Scientist: The target is the eukaryotic small ribosomal subunit protein eS12: MAEEAPAPVVAPVEAPTPILGEPMDLMTALQLVMKKSSAHDGLVKGLREAAKSIEKHAAQLCVLAEDCDQPDYVKLVKALCAEHNVHLVTVPSAKTLGEWAGLCKIDTEGKARKVVGCSCIVVKDYGEESEGLNIVQQYVKSQ

The starting antibody Fv, numbered sequentially along each chain, is: VH: EVKLLESGPGLVAPSESLSITCTISGFSISYHRFSWIRQPPGKGLEWLGVIRSKGTTFFNSLFKSRLSITRDNSKSQVFLEMDSLQTDDTAMYYCAKDFDVDDQTYWGQGTSVTVSS VL: EIVMTQSPKFMSTSIGDRVNITCKATQNVKLLLTWYQQKPGQSPQALIFLASKRFTGVPARFTGSGSGTDFTLTINNVKSEDLADYFCLQDRDTSDTFGSGTKLEIK

Computed backbone of the complex, before any changes:
Amino acid sequence: MAEEAPAPVVAPVEAPTPILGEPMDLMTALQLVMKKSSAHDGLVKGLREAAKSIEKHAAQLCVLAEDCDQPDYVKLVKALCAEHNVHLVTVPSAKTLGEWAGLCKIDTEGKARKVVGCSCIVVKDYGEESEGLNIVQQYVKSQ
Amino acid sequence: EVKLLESGPGLVAPSESLSITCTISGFSISYHRFSWIRQPPGKGLEWLGVIRSKGTTFFNSLFKSRLSITRDNSKSQVFLEMDSLQTDDTAMYYCAKDFDVDDQTYWGQGTSVTVSS
Amino acid sequence: EIVMTQSPKFMSTSIGDRVNITCKATQNVKLLLTWYQQKPGQSPQALIFLASKRFTGVPARFTGSGSGTDFTLTINNVKSEDLADYFCLQDRDTSDTFGSGTKLEIK
């Protein structure tokens, strides 16, 4: 009888796989992409720095929070992206975007605390390839 | 309530050094950039330099040989050091939280520095 | 170095008027221009960023326009509280530059 437990039947625990035939949703994919990019210092945060990055042709993707009640702000970001051929994806809130960008503290339970909201983020470097990146790229091509 | 408060020496003799402390309350400064700006009496605004969240600095080329900007995130403080002051360095000195990740900007009330014998 | 030149240096106007303050850059700063207002005895306060976007709480009578090297701050329906100095700021690269300033006086 081998003394060691069998090799961990805990194969690398993948993120929960959707029901067969169901792909990872876009928001989950985007969150993963931003997490990977953040690990490679690939995120540019805030409207001013995002605009600079877009105009310098350094932007791969622009992520905009929808909870801005200023239509002129949204229009400006969309115009910048269109002018410079930068793909744009929206997320529901600046708080969500700040959390995904690491503008928060993580408590002992792994929950984000003291989140700083961020309305606009540019991904200049995706970092690692991932299934999330494939999904985001397919989405932006279909638009 | 966000507050930036500059604290400096008020009066400095010519050729001496200036140290000003900006104390920030109302938010964590860890993710934010801070600029220093001065305004000579009756004159316009003059950008001195910036310190980014990770400590990288950039300076106005006219002053860069005389300037140092540092930060202490645990004390919520940003510091300006300026060497070899002359009478034309007399000004109101401001710290400001730059328009950065949260699309907000805040200015301190300023501290007056007079360079005189 | 990018030099920002404002015009006029001084302007006297009446309540209800429309005023234009211009800012010219020696190099293309694209949209990376901010307008500040400084009331007497106060710190500067931001009005407009990215050439045309108002900061939260700024009245709609303040509008910004332009791109590249020529920028205009327009104040419609001037009010007595608009008595101030006005500055533009470029922040295209790593070194920022304030404009020369415009003093607005109310008759």

Colleague: Everything said here about structures and binding comes from computed predictions rather than measurements.

Scientist: The first round makes heavy Y31M and heavy D100Y. Y31 lies against target L103 and V116 and hydrogen-bonds to the C104 backbone, while D100 just grazes target K45 and G46. Would the pair hurt how this binder sticks?

Colleague: Yes, it's predicted to hurt badly, and no reliable pose emerges. Methionine lacks tyrosine's ring and hydroxyl, and a tyrosine at 100 may crowd the interface, but either could be responsible.

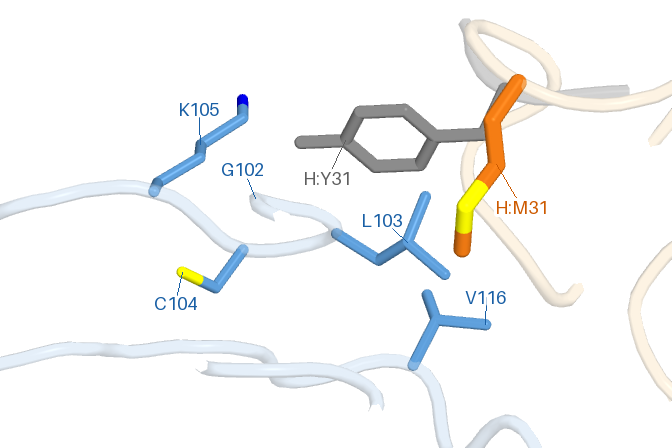
Heavy Y31M, laid onto the earlier pose, near target L103, C104 and V116, with the old side chain gray, the new one orange and target residues blue. Dashes in these pictures mark polar contacts in a single prediction; the description keeps to bonds found in a majority of the models.

Scientist: Next, heavy Y31S comes with light K53R. K53 hydrogen-bonds to target Q70 and rests against Q70 and Y73. Is this variant predicted to bind more strongly?

Colleague: No, it appears to bind far more weakly, without a trustworthy pose. Serine keeps a hydroxyl but probably can't reach as far as tyrosine or cover the same nonpolar surface. The bulkier arginine may contribute too.

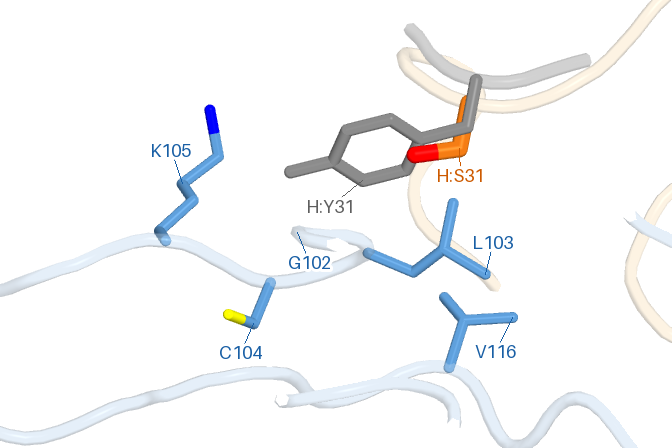
Heavy Y31S beside target L103, C104 and V116.

Scientist: I'm deciding whether to order heavy D98Q with light D91W. Both aspartates form salt bridges with target R48, and D91's backbone also hydrogen-bonds to target K52. Better or worse than the running best?

Colleague: Much worse; predicted binding drops sharply and the model can't place the binder with confidence. Taking both negative partners away from R48 is a plausible cause, as is tryptophan's bulk.

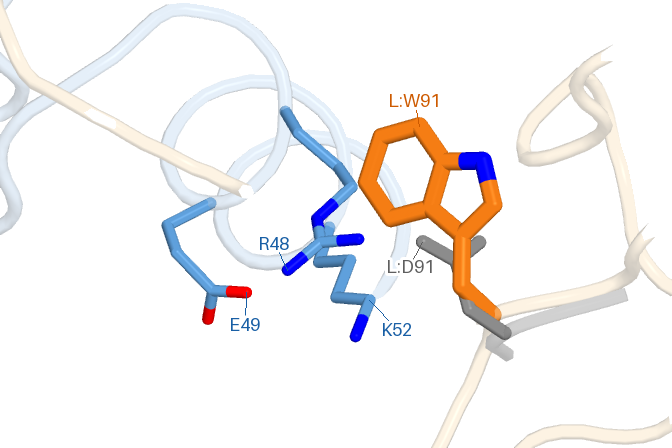
Light D91W, laid onto the earlier pose, near target R48, E49 and K52.

Scientist: Assess whether heavy K54D with heavy V101I damages binding. K54 forms a salt bridge with target D41, and V101 sits against target K45 and L103.

Colleague: It does; predicted binding suffers greatly, and the pose is uncertain. The charge reversal would turn attraction to D41 into repulsion, though isoleucine's extra carbon may also fit poorly.

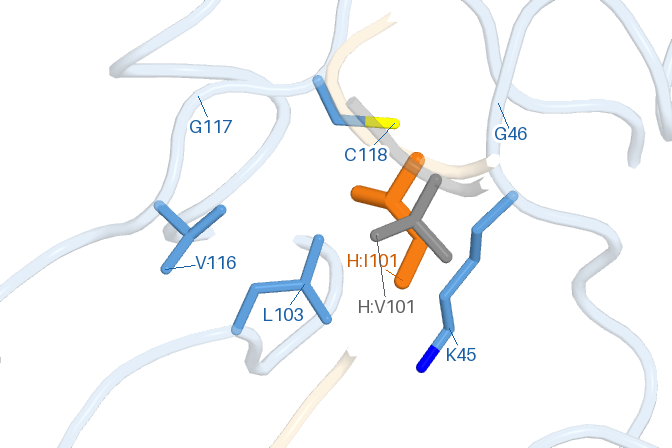
Heavy V101I among target K45, L103, V116 and C118.

Scientist: Light L31 only brushes target E55, L76 and L80, and light R92 only brushes target K52 and K56. So if I introduce L31I and R92W, does binding go down?

Colleague: No, it's predicted to go up a lot, and this becomes the running best. I31 still makes only glancing contact, but W92 settles against target E55 and K56. Removing a positive charge near two lysines probably helps, and the ring can cover their side-chain carbons. The two substitutions aren't separated, though.

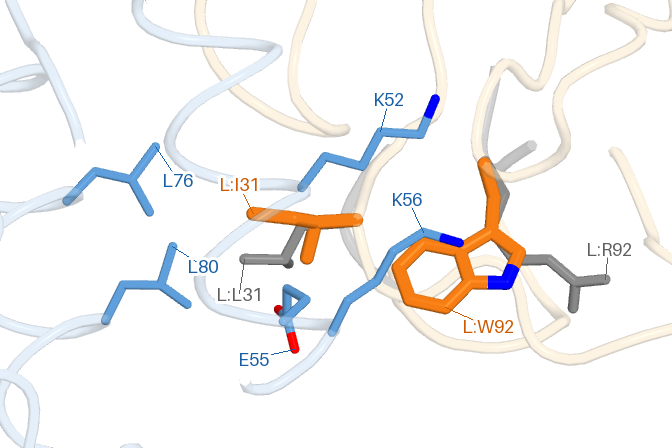
Light R92W and L31I with target K52, E55, K56, L76 and L80.

Scientist: On that new background, take heavy Y31F and heavy F99L. Y31 now also lies against target C104, while F99 rests on target R48 and hydrogen-bonds to it through its own backbone. Would this hurt the binder's grip?

Colleague: Yes, it's expected to weaken binding greatly. F31 keeps the same neighbors but loses the hydrogen bond to C104, and L99 touches R48 without the backbone bond. The pose shifts, with heavy D103 trading its bond to the target L47 backbone for one to Q70. Those lost bonds may be what held the heavy chain in place.

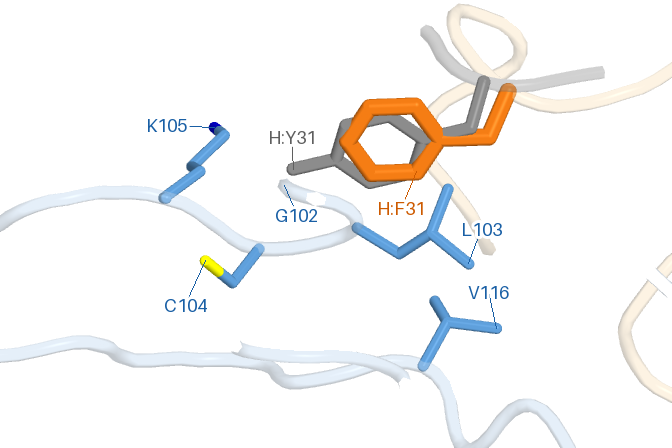
Heavy Y31F next to target L103, C104 and V116.

Scientist: Suppose heavy F99L comes with heavy Y31V instead, replacing the same two aromatic residues. Would that hurt sticking?

Colleague: Yes, it's predicted to hurt heavily. V31 reaches only target L103, and the pose shifts again, losing the hydrogen bonds to C104, R48 and L47. Heavy R52 gains a salt bridge with target E49, apparently too little to compensate.

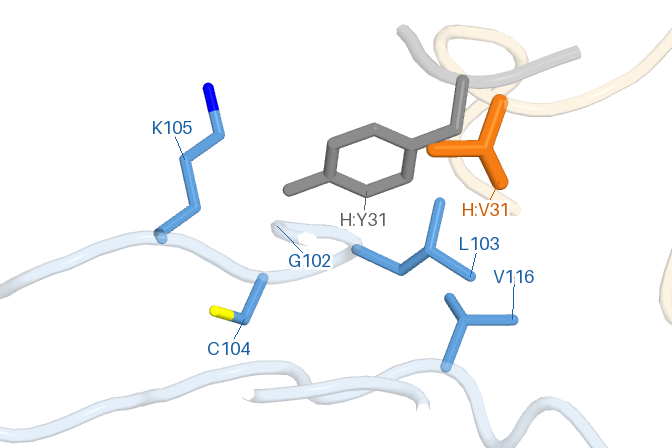
Heavy Y31V facing target L103, C104 and V116.

Scientist: Now heavy F99S and light L32F. F99 is the ring on target R48, and L32 leans on target K52. Is this variant predicted to bind more strongly?

Colleague: Yes, it appears to bind more strongly and becomes the running best. S99 gives up the packing but keeps the backbone bond to R48, while F32 spreads across target A51, K52 and E55. Heavy D102 also meets target V116, and light I31 closes on L76. Broader coverage of the helix by F32 is a likely reason, though serine could share the credit.

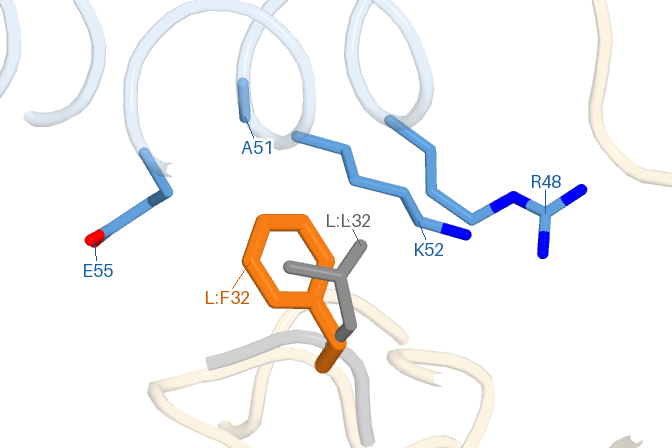
Light L32F with target R48, A51, K52 and E55.

Scientist: From there, should I order heavy R52K with heavy F58Y? Neither original residue touches the target consistently. Is it better or worse than the running best?

Colleague: Neither, it's predicted to be about the same, so it isn't kept. The new residues also lack steady contacts, as one might expect of conservative changes outside the interface. Heavy D103 gains a hydrogen bond to target S119 without evident benefit.

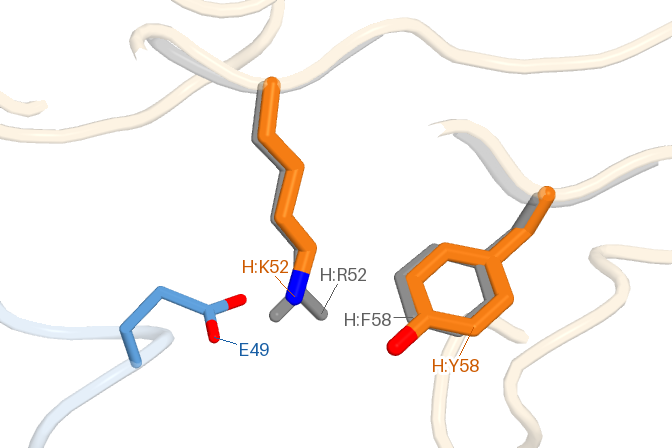
Heavy R52K and F58Y, with target E49.

Scientist: Assess whether heavy S99V with light W92D damages binding. S99 has its backbone bond to target R48, and W92 covers target K52, E55 and K56.

Colleague: It doesn't; modelled binding is stable, and the running best stays. V99 keeps the backbone bond. D92 loses the ring's packing but bonds to K52 through its backbone, and its charge suits the nearby lysines. Since both tryptophan and aspartate serve, being rid of the arginine may matter more than having a ring.

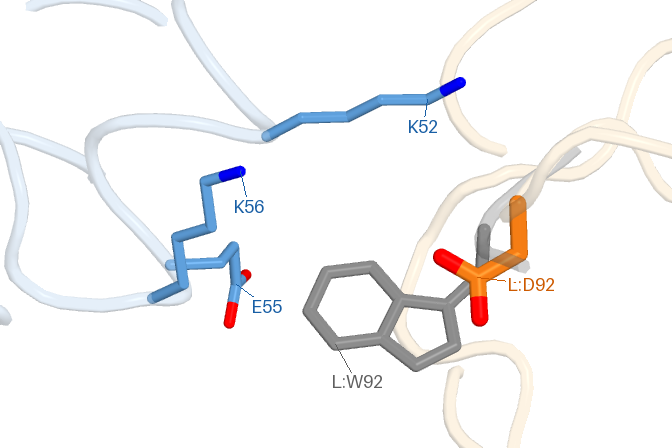
Light W92D near target K52, E55 and K56.

Scientist: Heavy V101 sits against target K45 and L103, and light R54 grazes target Y73. If I introduce V101I and R54W, does binding go down?

Colleague: Yes, it's predicted to drop. I101 keeps L103 but exchanges K45 for C118, while W54 merely skims target Q70. Both variants with I101 lose ground, hinting that valine fits better, but each carries another substitution.

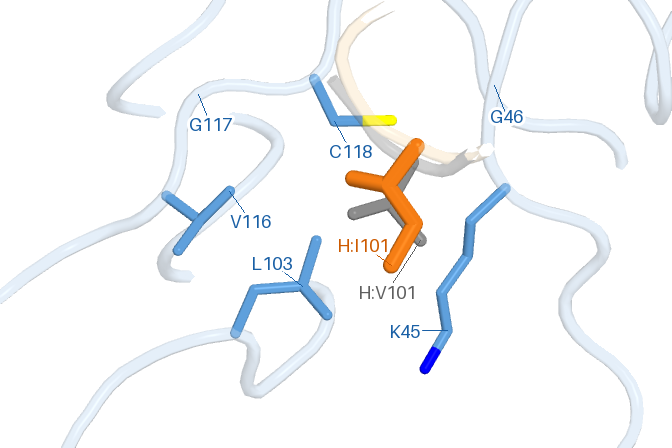
Heavy V101I with target K45, L103 and C118.

Scientist: Would heavy S99I with light F49I hurt the grip? S99 bonds to target R48, and F49, a framework residue, now rests on target L47 and Y73.

Colleague: No, binding should hold steady in the model, leaving the running best unchanged. I99 retains the backbone bond, and I49 touches R48 in place of L47 and Y73. Position 99 seems to accept several side chains so long as that bond survives, which it doesn't in the leucine variants.

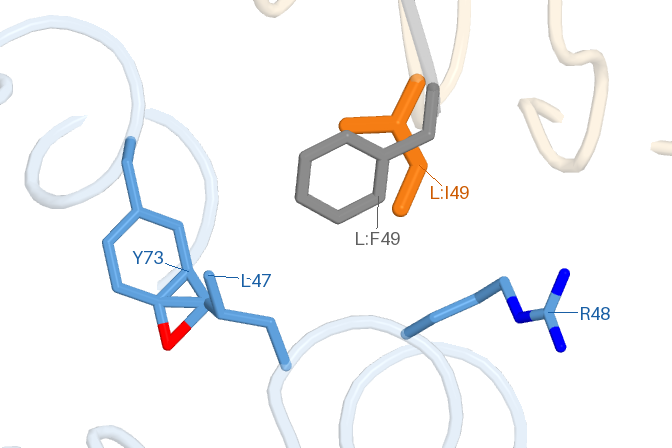
Light F49I near target L47, R48 and Y73.

Scientist: What about heavy D98Y and heavy D103Y? D98 now only brushes target R48, while D103 lies against target L47 and hydrogen-bonds to its backbone. Would they hurt sticking?

Colleague: Yes, they're predicted to hurt severely, with no dependable pose. Two large rings may not fit where the aspartates sit, and the swap removes negative charge near R48 and probably the bond to L47. Their shares can't be told apart.

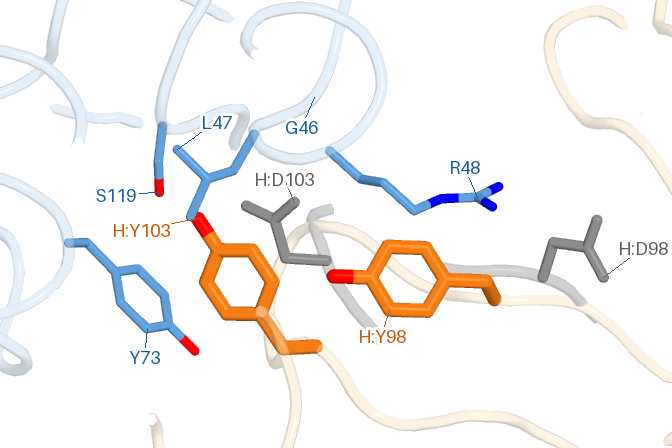
Heavy D103Y and D98Y, laid onto the earlier pose, near target L47, R48 and Y73.

Scientist: Take heavy Y31L with light D93S. Y31 holds target L103, C104 and V116, and D93 has only a faint contact with target K52. Is stronger binding predicted?

Colleague: No, it appears to bind more weakly. L31 retains L103 and V116 but loses C104 and its hydrogen bond, while S93 stays marginal. Light F49 and K53 lose some packing too. Nonpolar contact alone seems an incomplete replacement for tyrosine.

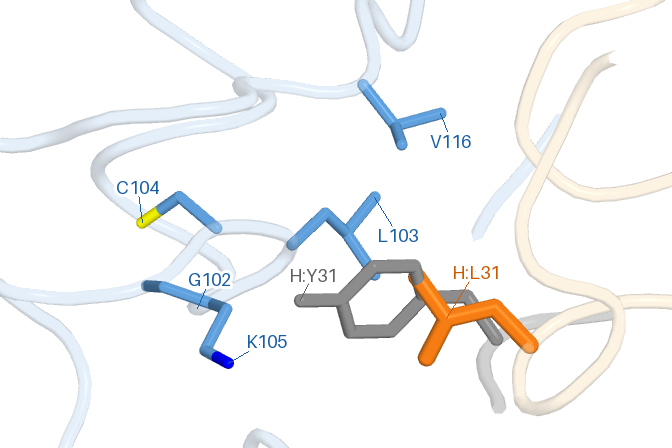
Heavy Y31L alongside target L103, C104 and V116.

Scientist: I'm weighing light F49L with light D93Y. F49 rests on target L47 and Y73, and D93 grazes K52. Better or worse than the running best?

Colleague: Neither, the prediction is about level, so it isn't carried forward. L49 has no steady contact and Y93 remains peripheral. The pose shifts: heavy D103 lets go of target L47, while light F32 reaches it and light K30 forms a salt bridge with target E55. The gains may offset the losses.

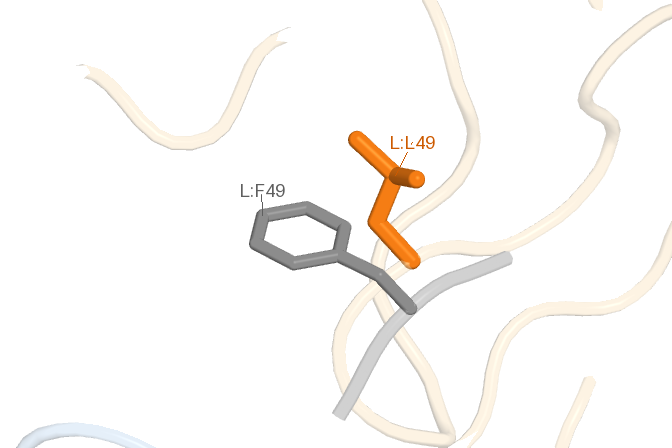
Light F49L, with the old binder laid onto the new pose and no target residue close enough to draw.

Scientist: Assess whether heavy Y31F with light D93W damages binding. Again, Y31 bonds to the target C104 backbone and D93 skims K52.

Colleague: It does; predicted binding suffers. F31 keeps its packing against target L103, C104 and V116 but lacks the hydrogen bond, and W93 finds no steady partner. Since position 93 is so marginal, the missing hydroxyl is the likelier cause, though it's never removed alone.

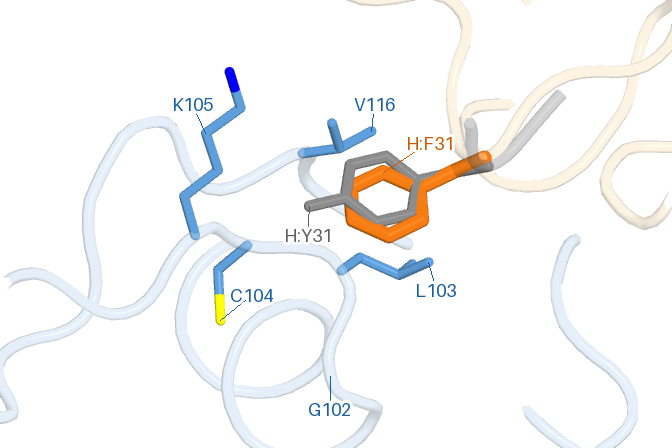
Heavy Y31F by target L103, C104 and V116.

Scientist: Which design comes out best overall?

Colleague: The one with light L31I, L32F and R92W plus heavy F99S. It has a confidently modelled interface and is predicted to bind far better than the start: VH: EVKLLESGPGLVAPSESLSITCTISGFSISYHRFSWIRQPPGKGLEWLGVIRSKGTTFFNSLFKSRLSITRDNSKSQVFLEMDSLQTDDTAMYYCAKDSDVDDQTYWGQGTSVTVSS VL: EIVMTQSPKFMSTSIGDRVNITCKATQNVKIFLTWYQQKPGQSPQALIFLASKRFTGVPARFTGSGSGTDFTLTINNVKSEDLADYFCLQDWDTSDTFGSGTKLEIK

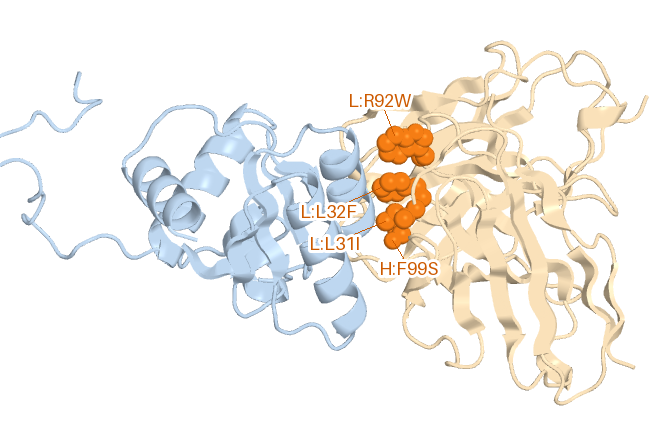
The whole final complex, with the target pale blue, the binder pale orange and the side chains that differ from the start as orange spheres.

Scientist: So what does this target want from a binder?

Colleague: The predictions favor tyrosine at heavy 31, with a ring for target L103 and V116 and a hydroxyl for the C104 backbone. Every variant replacing it fares worse. They also favor keeping complementary charges, with light D91 at target R48, heavy K54 at D41 and heavy R33 at E49, along with valine at heavy 101 and the backbone bond from heavy 99 to R48.

Along the target helix from A51 to K56, they favor phenylalanine at light 32 and tryptophan or aspartate at light 92, with light I31 reaching L76 nearby. Light 49 and heavy 52 and 58 look tolerant. They argue against arginine at light 92, reversing the charge at heavy 54, and bulky aromatics in place of the aspartates around target L47 and R48. Because the substitutions all come in pairs, each single-position preference remains an inference.